The target is a TIGR02444 family protein from Alphaproteobacteria, and the binder is an antibody variable region made of a heavy chain (HC) and a light chain (LC). Structures and outcomes alike are computed: a prediction model's judgement of the interface, not a laboratory assay, decides whether a design counts as stronger or weaker. Antibody residues are numbered sequentially along each chain.

Target sequence: MSDPSNASDQGSLWDFACRFYQVLGVEDDCLTVQDKHGLDVVLLIFALYRARLGHGFDAVEAYGLARSLMAQLVDPLRRHRRALKQDPGPYALPMVKALRAQLLAAELAGEQTILQRLHSIRIKGSALNSEEALTACVRAADVHLDAALDAVLKRLADAAHRV

Starting antibody, the first parent sequence: VH: EVQLVESGGGVVQPGGSLRLSCAASGFTFSSYGMHWVRQAPGKGLEWVSVIGPDGINKYYADSVKGRFSISRDDSKNSLYLQMNSLRTEDTALYYCAKDRDSDYESPLYIKFDMDVWGQGTTVTVSS VL: QSVLTQPPSASGTPGQRVTISCSGSSSNIGNYGVNWYQQLPGTAPKLLIYSNNKRASGVPDRFSGSKSGTSASLAISGLQSEDEADYYCAAFDNSNWYVFGGGTKLTVL

Modelled complex:
Amino acid sequence: MSDPSNASDQGSLWDFACRFYQVLGVEDDCLTVQDKHGLDVVLLIFALYRARLGHGFDAVEAYGLARSLMAQLVDPLRRHRRALKQDPGPYALPMVKALRAQLLAAELAGEQTILQRLHSIRIKGSALNSEEALTACVRAADVHLDAALDAVLKRLADAAHRV
Amino acid sequence: EVQLVESGGGVVQPGGSLRLSCAASGFTFSSYGMHWVRQAPGKGLEWVSVIGPDGINKYYADSVKGRFSISRDDSKNSLYLQMNSLRTEDTALYYCAKDRDSDYESPLYIKFDMDVWGQGTTVTVSS
Amino acid sequence: QSVLTQPPSASGTPGQRVTISCSGSSSNIGNYGVNWYQQLPGTAPKLLIYSNNKRASGVPDRFSGSKSGTSASLAISGLQSEDEADYYCAAFDNSNWYVFGGGTKLTVL
């Protein structure tokens, strides 16, 4: 049974995430940051939500927690699911499609668990705006912030303001 | 072949309750958000509710919030709508619908692109 | 009644091009993708267009969608008698989650 105070906070996070993903271009931009730049989308969604609330966070702590939990809960499933797409092996294609769908469902459950854990990180430091929060996460991840990535982050920050 | 079959409609008095079911086949049910949409006789479509693939994220139209409860049982490939405190304006044909097929790689994916719909089940609320 | 506004009816003759408009606001069409659904008489709705202009699986290319600002349009070229149906636009909405237009009854003369 969930704690009523935690359930209320989780509901607001899930509402935000769901609405954010409906904004045109957000899904594609999230795939770009994930696949091209190696950033965890759950970390970025968490950062945007904290900026929306005016709640600061330790970006190094958030990055470390996200990375550790992604590596344990999601990355192995994702690697397997993607490998089956590239090489189905000797299996019938409908069987492979069904298995890949089950793996995707497990990955989604893992990512929601990770978002829940990130949301429990203590409020800490000065509030950041959406662009600052995303940039802090990029720096914490030691990812090169080139012009292409900067443009994507600006679009994601702007999308977060429109929901 | 993706198929959705609704059942559980009927005639009920105002204030009554009814539970709709939607049996799904031909796809991995647990991977998709599922919706209820209704259509009053001679009227347009009205979105009612959605439940995410995780069975936790649930959203409702204001017209039904607090009275209707959406749920799913992935082991039975079934979607449900519990309707309480029914009103005459709830009279409609109720469809279940599946979110569009997607190979997405990112979290929290309720789609509102309802690509496959059932045939609907009729609910009549009258005194 | 409807957050998205459509004309209640439209008509055309076989072979012609018909457009159906959908008017919304910044809290729906302005921020989010527009979907179009077709409902043939006595049947369930069918997704035609998603994300403004992407055709759903199996939808002929004579159906096309577009969006400008807070308005959207469905175009049907090479009109056929089987296109006689109700057409609904729909979009995500900041206040209402998902909203449909009031529908447009297309008559093929």
């Amino acid at each position: 049974m969930s704690d009523p105070s935690n359930a209320s906070d989780q509901g607001s996070l899930w509402d935000f995430a769901c609405r954010f993903y409906q904004v045109l271009g957000v899904e594609d931009d999230c795939l770009t940051v994930q696949d091209k730049h190696g950033l965890d989308v759950v970390l970025l969604i968490f950062a945007l939500y904290r900026a929306r609330l005016g709640h600061g966070f330790d970006a190094v702590e958030a990055y470390g927690l996200a990375r550790s939990l992604m590596a344990q809960l999601v990355d192995p499933l994702r690697r397997h699911r993607r490998a089956l797409k590239q090489d189905p092996g000797p299996y019938a294609l409908p069987m492979v499609k069904a298995l890949r769908a089950q793996l995707l469902a497990a990955e989604l459950a893992g990512e929601q668990t990770i978002l829940q854990r990130l949301h429990s990180i203590r409020i800490k430091g000065s509030a950041l705006n959406s662009e600052e929060a995303l940039t802090a996460c990029v720096r914490a991840a030691d990812v090169h912030l080139d012009a292409a990535l900067d443009a994507v982050l600006k679009r994601l920050a702007d999308a977060a303001h429109r929901v | 072949e993706v198929q959705l079959v609704e059942s559980g409609g009927g005639v009920v008095q105002p204030g009554g309750s009814l539970r709709l079911s939607c049996a799904a086949s031909g796809f991995t049910f647990s991977s998709y958000g599922m919706h209820w949409v209704r259509q009053a006789p001679g009227k347009g479509l009205e979105w009612v509710s959605v439940i995410g693939p995780d069975g936790i994220n649930k959203y409702y139209a204001d017209s039904v919030k607090g009275r209707f409860s959406i749920s799913r049982d992935d082991s039975k490939n079934s979607l449900y709508l519990q309707m309480n405190s029914l009103r005459t304006e709830d009279t409609a044909l109720y469809y279940c619908a599946k979110d569009r097929d997607s190979d997405y790689e990112s979290p929290l994916y309720i789609k509102f692109d309802m690509d496959v719909w059932g045939q609907g089940t009729t609910v009549t609320v009258s005194s | 009644q409807s957050v998205l506004t459509q004309p209640p009816s439209a008509s055309g003759t076989p072979g012609q091009r018909v457009t159906i408009s959908c008017s919304g606001s910044s809290s729906n069409i302005g921020n989010y993708g527009v979907n179009w659904y077709q409902q043939l008489p006595g049947t369930a709705p069918k997704l035609l267009i998603y994300s403004n202009n992407k055709r759903a699986s199996g939808v002929p290319d004579r159906f096309s969608g577009s969006k400008s600002g807070t308005s959207a349009s469905l175009a049907i070229s090479g009109l056929q008698s089987e296109d006689e149906a109700d057409y609904y636009c729909a979009a995500f909405d900041n206040s209402n989650w998902y909203v449909f237009g009031g529908g447009t009854k297309l008559t093929v003369l």

The site is mostly helical. Target residues W14, A17, C18, Y21, L31, L104 and L108 offer greasy and aromatic surface. Around them lies a strongly basic group, R78, R81, R82, K85, K97 and R100, with acidic E27, E107 and E111 interspersed. A loop at V23 and L24 and the chain end at R162 and V163 complete the surface. HC lies mainly over the helices, LC mainly over the loop and chain end.

The first design pairs two swaps, HC I110L in CDR-H3 and LC Y32F in CDR-L1. Together they are predicted to leave binding about the same, so the parent sequence stands. HC L110 keeps I110's packing on target C18 and its backbone hydrogen bond to Q22. LC Y32 packs on target Q22 and V23; F32 does too, and adds V163. The lost hydroxyl had no listed hydrogen bond to the target, which may be why its removal costs little.

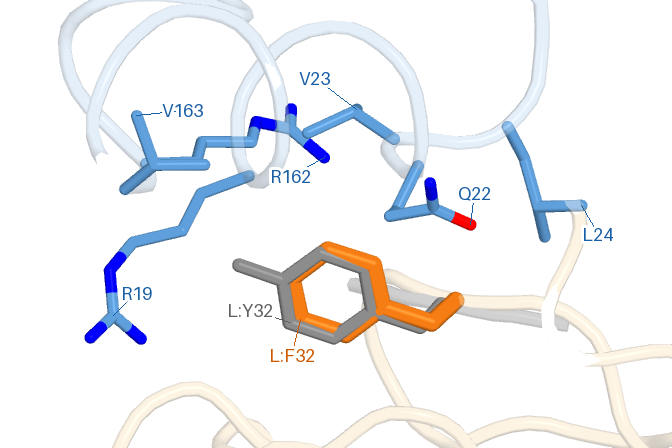
LC Y32F beside target Q22, V23 and V163, with the old side chain in gray, the new one in orange and the target in blue. Only one of the repeated predictions is pictured each time, with dashes for its possible hydrogen bonds; the text counts only contacts that most of the models share.

Next comes a single swap in CDR-H3, HC S106T. It is predicted to make no real difference to binding, and S106 stays. S106 packs on target Y21; T106 keeps that contact, adds a hydrogen bond to Y21 and reaches V41. T is only slightly larger than S and still carries a hydroxyl, so the site probably accommodates it easily.

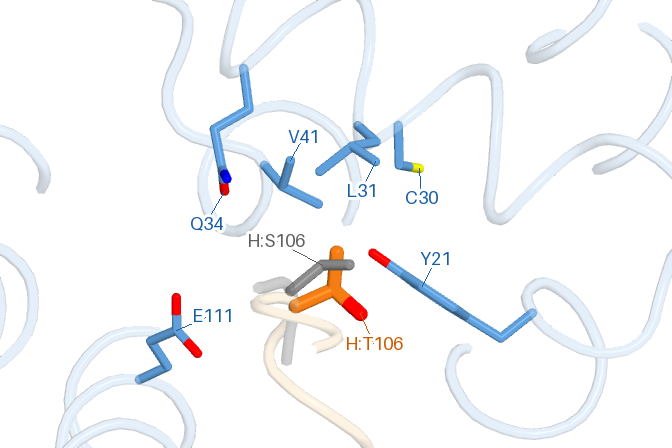
HC S106T beside target Y21 and V41.

Another design joins HC Y59H in CDR-H2 with LC N94R in CDR-L3. The pair is predicted to weaken binding greatly, and neither swap is kept. In the parent sequence, HC Y59 hydrogen-bonds to D15 and the backbone of W14 while packing on D15 and C18. LC N94 hydrogen-bonds through its own backbone to R19 and through its side chain to the backbone of R162. The model finds no reliable placement for the variant, so its contacts cannot be read. R94 would bring positive charge close to two target arginines, a plausible source of trouble, but the swaps are not separated.

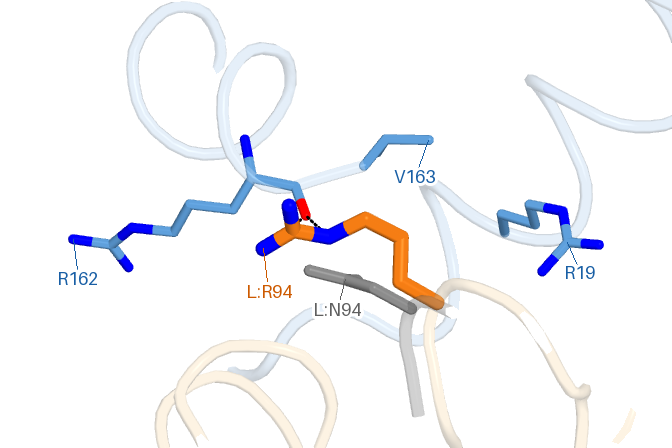
LC N94R beside target R19, R162 and V163.

HC S106Q and LC F92Y, one in each chain's third CDR, are then made together. Binding is predicted to weaken greatly, and the parent sequence remains unchanged. S106 packs on target Y21, and F92 on R19 and Q22. Again the variant has no dependable modelled position, so the contacts cannot explain the loss. Q is considerably bulkier than S or T, which may matter at HC 106, though F92Y could equally be responsible.

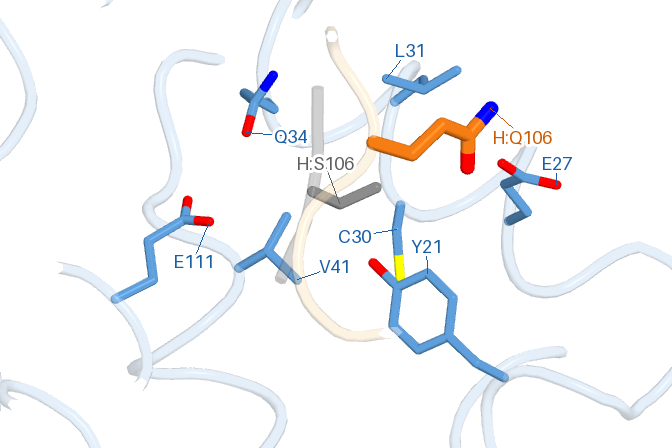
HC S106Q near target Y21, E27 and L31, with the variant laid onto the earlier design's pose.

Two neighbors in CDR-H3 change next, HC Y104S and HC E105D. The design is predicted to bind about as well as its parent, which is retained. Y104 packs on target E27, whereas S104 hydrogen-bonds to it. E105 forms salt bridges with R78, R81 and R82; D105 forms them with R81, R82 and R100. Keeping the negative charge among these basic residues probably helps the shorter side chain to serve here.

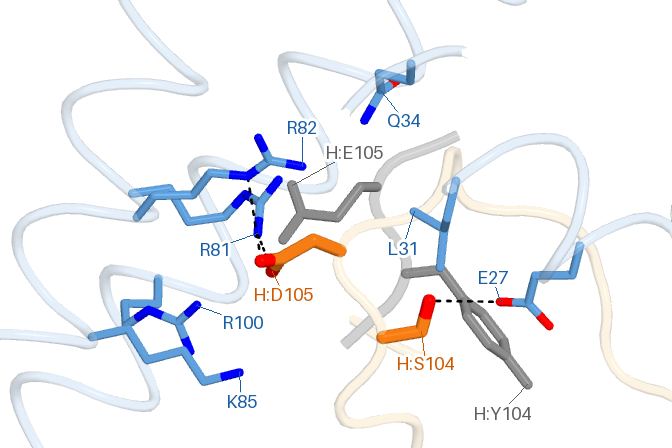
HC Y104S and HC E105D beside target E27, R81, R82 and R100.

HC S31N in CDR-H1 and HC L108F in CDR-H3 form the next pair. They are predicted to weaken binding, and both are dropped. N31 preserves S31's hydrogen bond to the backbone of target A101 and adds packing there. L108 packs on target W14, A17, Q112 and L115; F108 loses Q112 but holds the other three. The larger, rigid ring may fit this pocket less well, although the pair leaves the cause open.

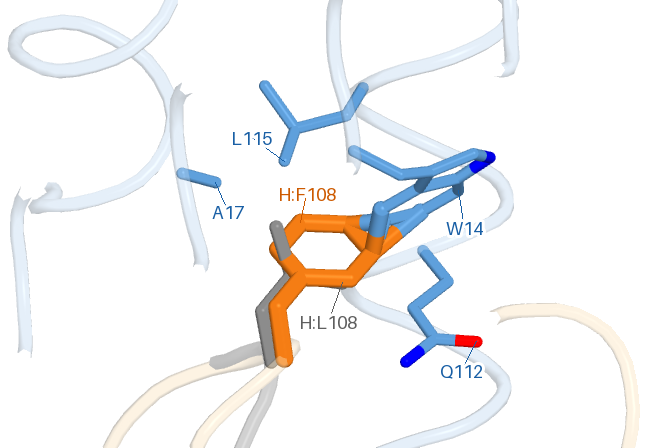
HC L108F beside target W14, A17, Q112 and L115.

HC D103M in CDR-H3 is combined with LC G33N in CDR-L1. This design, too, is predicted to weaken binding, so D103 and G33 remain. D103 makes salt bridges with target R81, K85 and R100, while M103 has no steady contact. An uncharged side chain cannot replace those bridges, the likeliest reason for the loss. LC 33 lies only at the edge of the interface, near L24, with either residue.

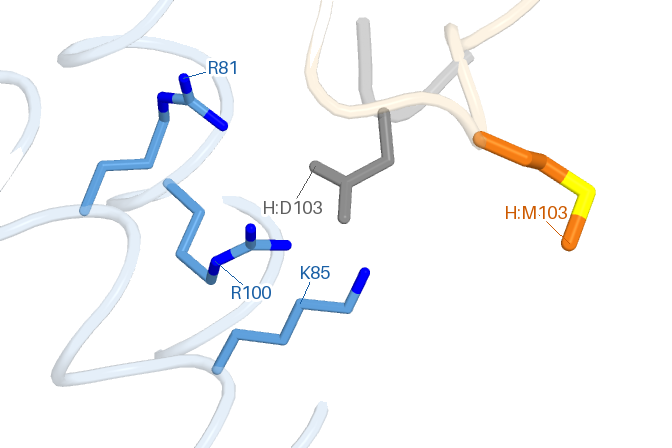
HC D103M beside target R81, K85 and R100.

HC Y104S now appears alone. Binding is predicted to be essentially unchanged, and Y104 is kept. The tyrosine's packing on target E27 gives way to a hydrogen bond from S104, and HC S31 gains packing on A101. A small polar group seems able to replace the aromatic ring beside this acidic residue.

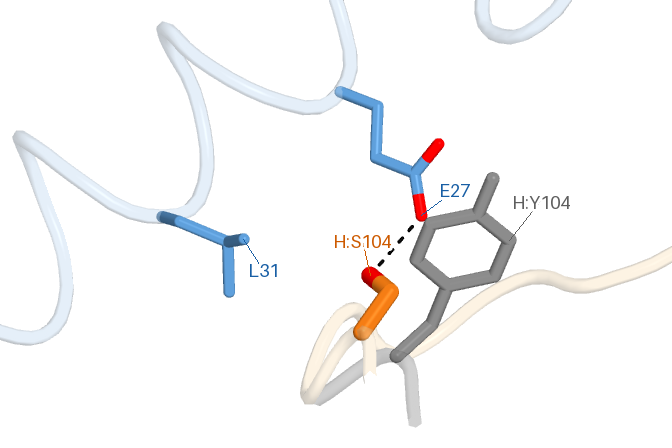
HC Y104S beside target E27 and L31.

On the light chain, N31Y in CDR-L1 is paired with N52M in CDR-L2. Together they are predicted to strengthen binding, and both enter the parent sequence. Y31 keeps the backbone-to-backbone hydrogen bond with target L24 and the packing on R162, but gives up N31's side-chain bond to R162's backbone. Its broad aromatic face may suit the arginine better. M52 touches L24 only lightly, as N52 did, and the gain cannot be divided between them.

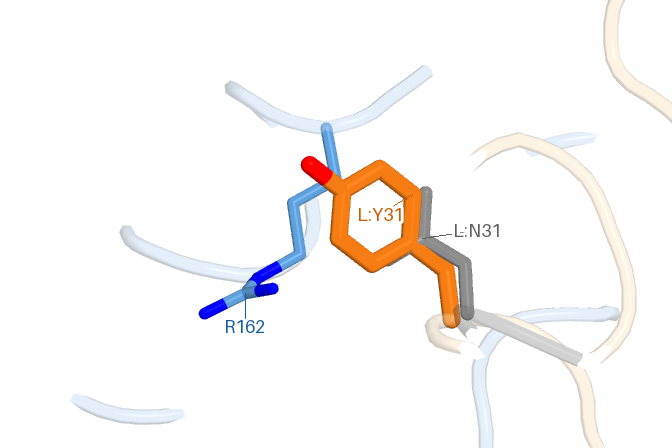
LC N31Y beside target R162.

The new tyrosine is then exchanged for another aromatic, LC Y31W. This is predicted to leave binding much as it was, and Y31 stays. W31 retains the L24 and R162 contacts and adds packing on D158. Either large aromatic appears to serve here.

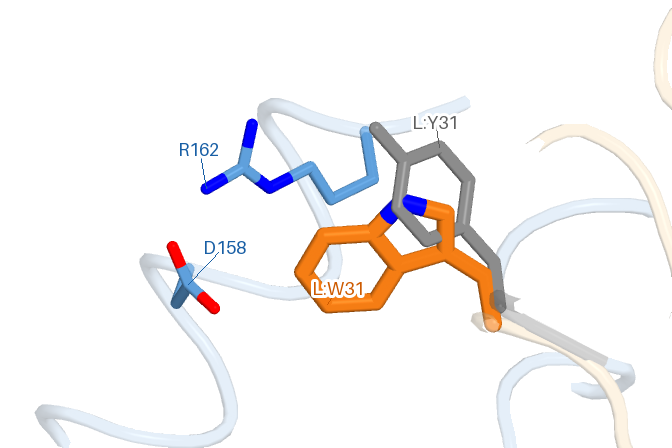
LC Y31W beside target D158 and R162.

HC D99N, at the start of CDR-H3, is joined with LC Y32F, seen earlier with a different partner. The design is predicted to strengthen binding, and both swaps are carried forward. HC 99 has no steady target contact before or after, so its contacts explain nothing. F32 keeps Y32's packing on target Q22, V23 and V163, in keeping with a largely nonpolar role. Which swap supplies the gain is unresolved.

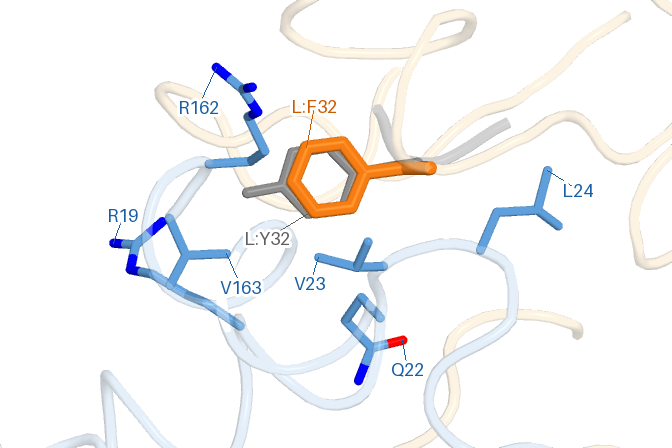
LC Y32F beside target Q22, V23 and V163.

HC L108R and LC Y31A come next. They are predicted to weaken binding, and the parent sequence keeps L108 and Y31. L108 now sits lightly against target I45, L108 and Q112; R108 packs on L104 instead. A31 holds the backbone bond to L24 and some packing on R162, but loses the tyrosine's hydrogen bond to R162. Placing a charge where a greasy side chain sat is a likely cost, though the smaller A31 may contribute.

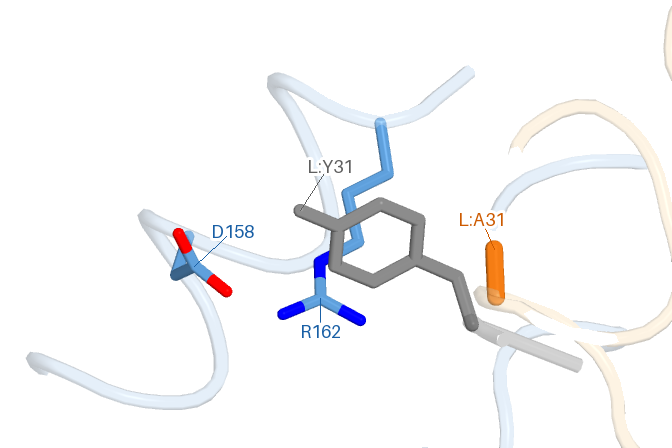
LC Y31A beside target D158 and R162.

HC E105D returns, this time with LC F32H. The combination is predicted to weaken binding greatly, and neither swap is adopted. D105 still packs on target L31 and trades a salt bridge with R82 for one with R81. H32 keeps Q22 and V23, adds a hydrogen bond to Q22's backbone and loses V163. Histidine's greater polarity may suit this spot poorly, but the pair does not prove it.

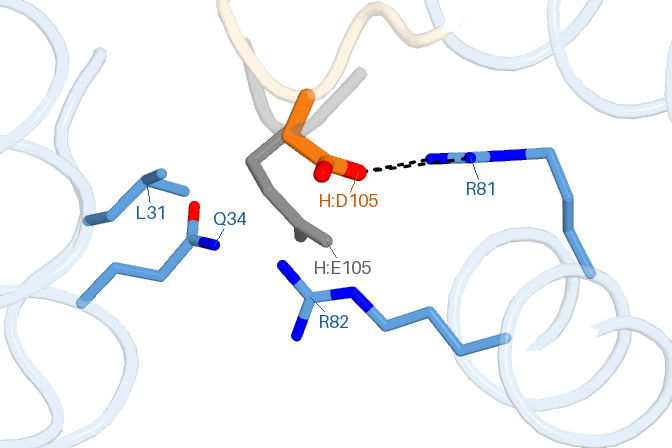
HC E105D beside target L31, R81 and R82.

A single swap in CDR-H2 follows, HC G52R. It is predicted to strengthen binding greatly and joins the parent sequence. G52 has no steady contact, while R52 packs on target L108. The antibody also shifts on the surface: HC T28 moves from A101 to A98, S31 packs on K97 and Y32 hydrogen-bonds to K97. The long side chain probably supplies reach that glycine lacks, though how much comes from the shift is unclear.

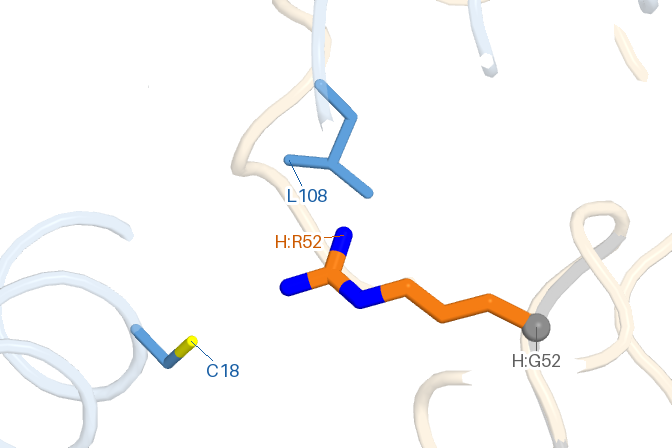
HC G52R beside target C18 and L108, with the old binder laid onto the new pose.

HC Y59N and HC F112S trim two aromatics together. The design is predicted to weaken binding, and both aromatics stay. Y59 packs on target C18 and F112 on Q22; N59 and S112 make no steady contact. The smaller, more polar side chains probably cannot fill the same space. R52 also loses its packing on L108, so the damage extends beyond the swapped positions.

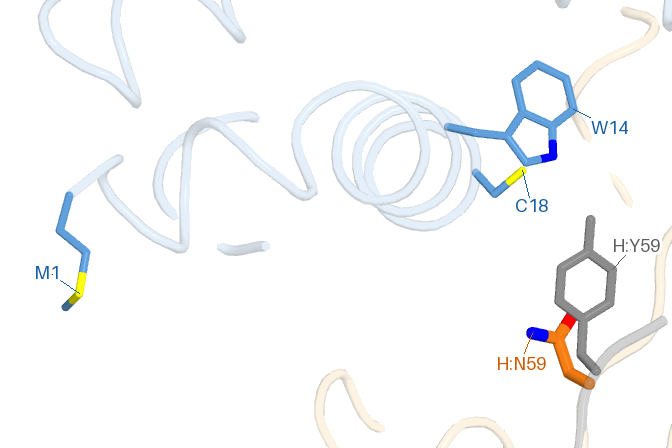
HC Y59N beside target M1, W14 and C18.

Finally, HC L108A is paired with LC M52R. Binding is predicted to weaken greatly, and both are left out. L108 packs on target W14, Y21 and L108; A108 reaches only W14 and A17. R52 on the light chain still packs on L24. The pose shifts again, losing the HC contacts to K97. Alanine's small size probably leaves the greasy pocket underfilled, but M52R may share the blame.

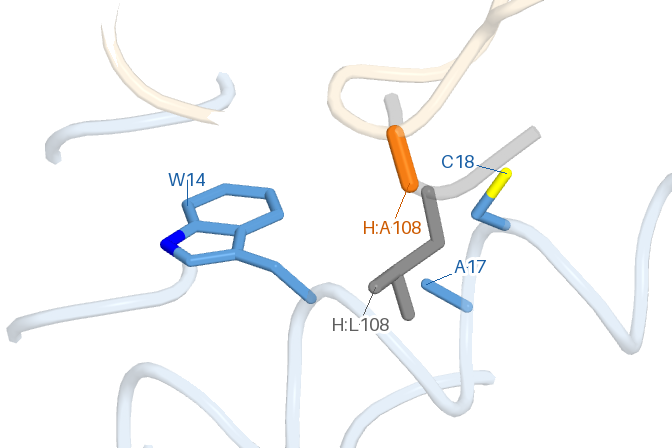
HC L108A beside target W14, A17 and C18, with the old binder laid onto the new pose.

The best design overall is therefore the one carrying HC G52R and D99N with LC N31Y, Y32F and N52M, predicted to bind far more strongly than the starting antibody.

Final antibody: VH: EVQLVESGGGVVQPGGSLRLSCAASGFTFSSYGMHWVRQAPGKGLEWVSVIRPDGINKYYADSVKGRFSISRDDSKNSLYLQMNSLRTEDTALYYCAKNRDSDYESPLYIKFDMDVWGQGTTVTVSS VL: QSVLTQPPSASGTPGQRVTISCSGSSSNIGYFGVNWYQQLPGTAPKLLIYSMNKRASGVPDRFSGSKSGTSASLAISGLQSEDEADYYCAAFDNSNWYVFGGGTKLTVL

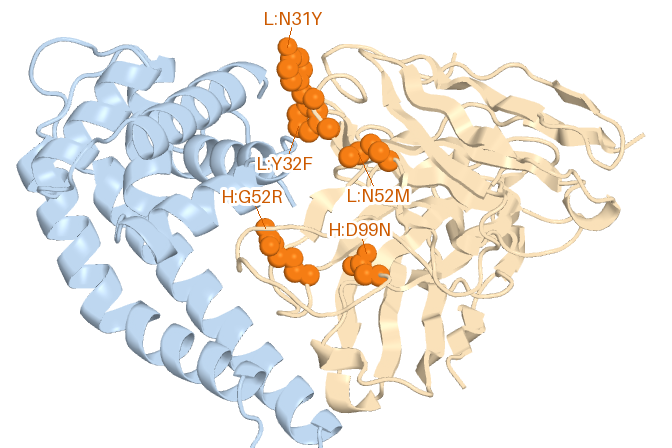
The whole final complex, with the target in pale blue, the binder in pale orange and the side chains that differ from the start as orange spheres.

The predictions favor a binder that meets this target's mixed surface with matching chemistry. At HC 108, leucine suits the greasy area around target W14 and Y21; F, R and A all appear in weaker designs, though always beside a second swap. At HC 103 and 105, acidic side chains face the basic group. Losing the charge at 103 coincides with weaker predicted binding, while D at 105 is tolerated in one pairing and not in another. HC 52 has the clearest single lesson: a long arginine is strongly favored over glycine. HC 59 and 112 look best left aromatic, and HC 106 small, as S or T. HC 104 is forgiving, accepting S for Y.

On the light chain, position 31 favors a large aromatic, Y or W, against R162. Position 32 accepts F or Y beside Q22 and V23, with H doubtful. M at 52 is preferred to R only tentatively, and N at 94 is safer than adding positive charge near R19 and R162. Above all, the predictions advise against placing charge or undersized side chains in the greasy center, and against removing negative charge from the part of the binder that faces the arginines and lysines.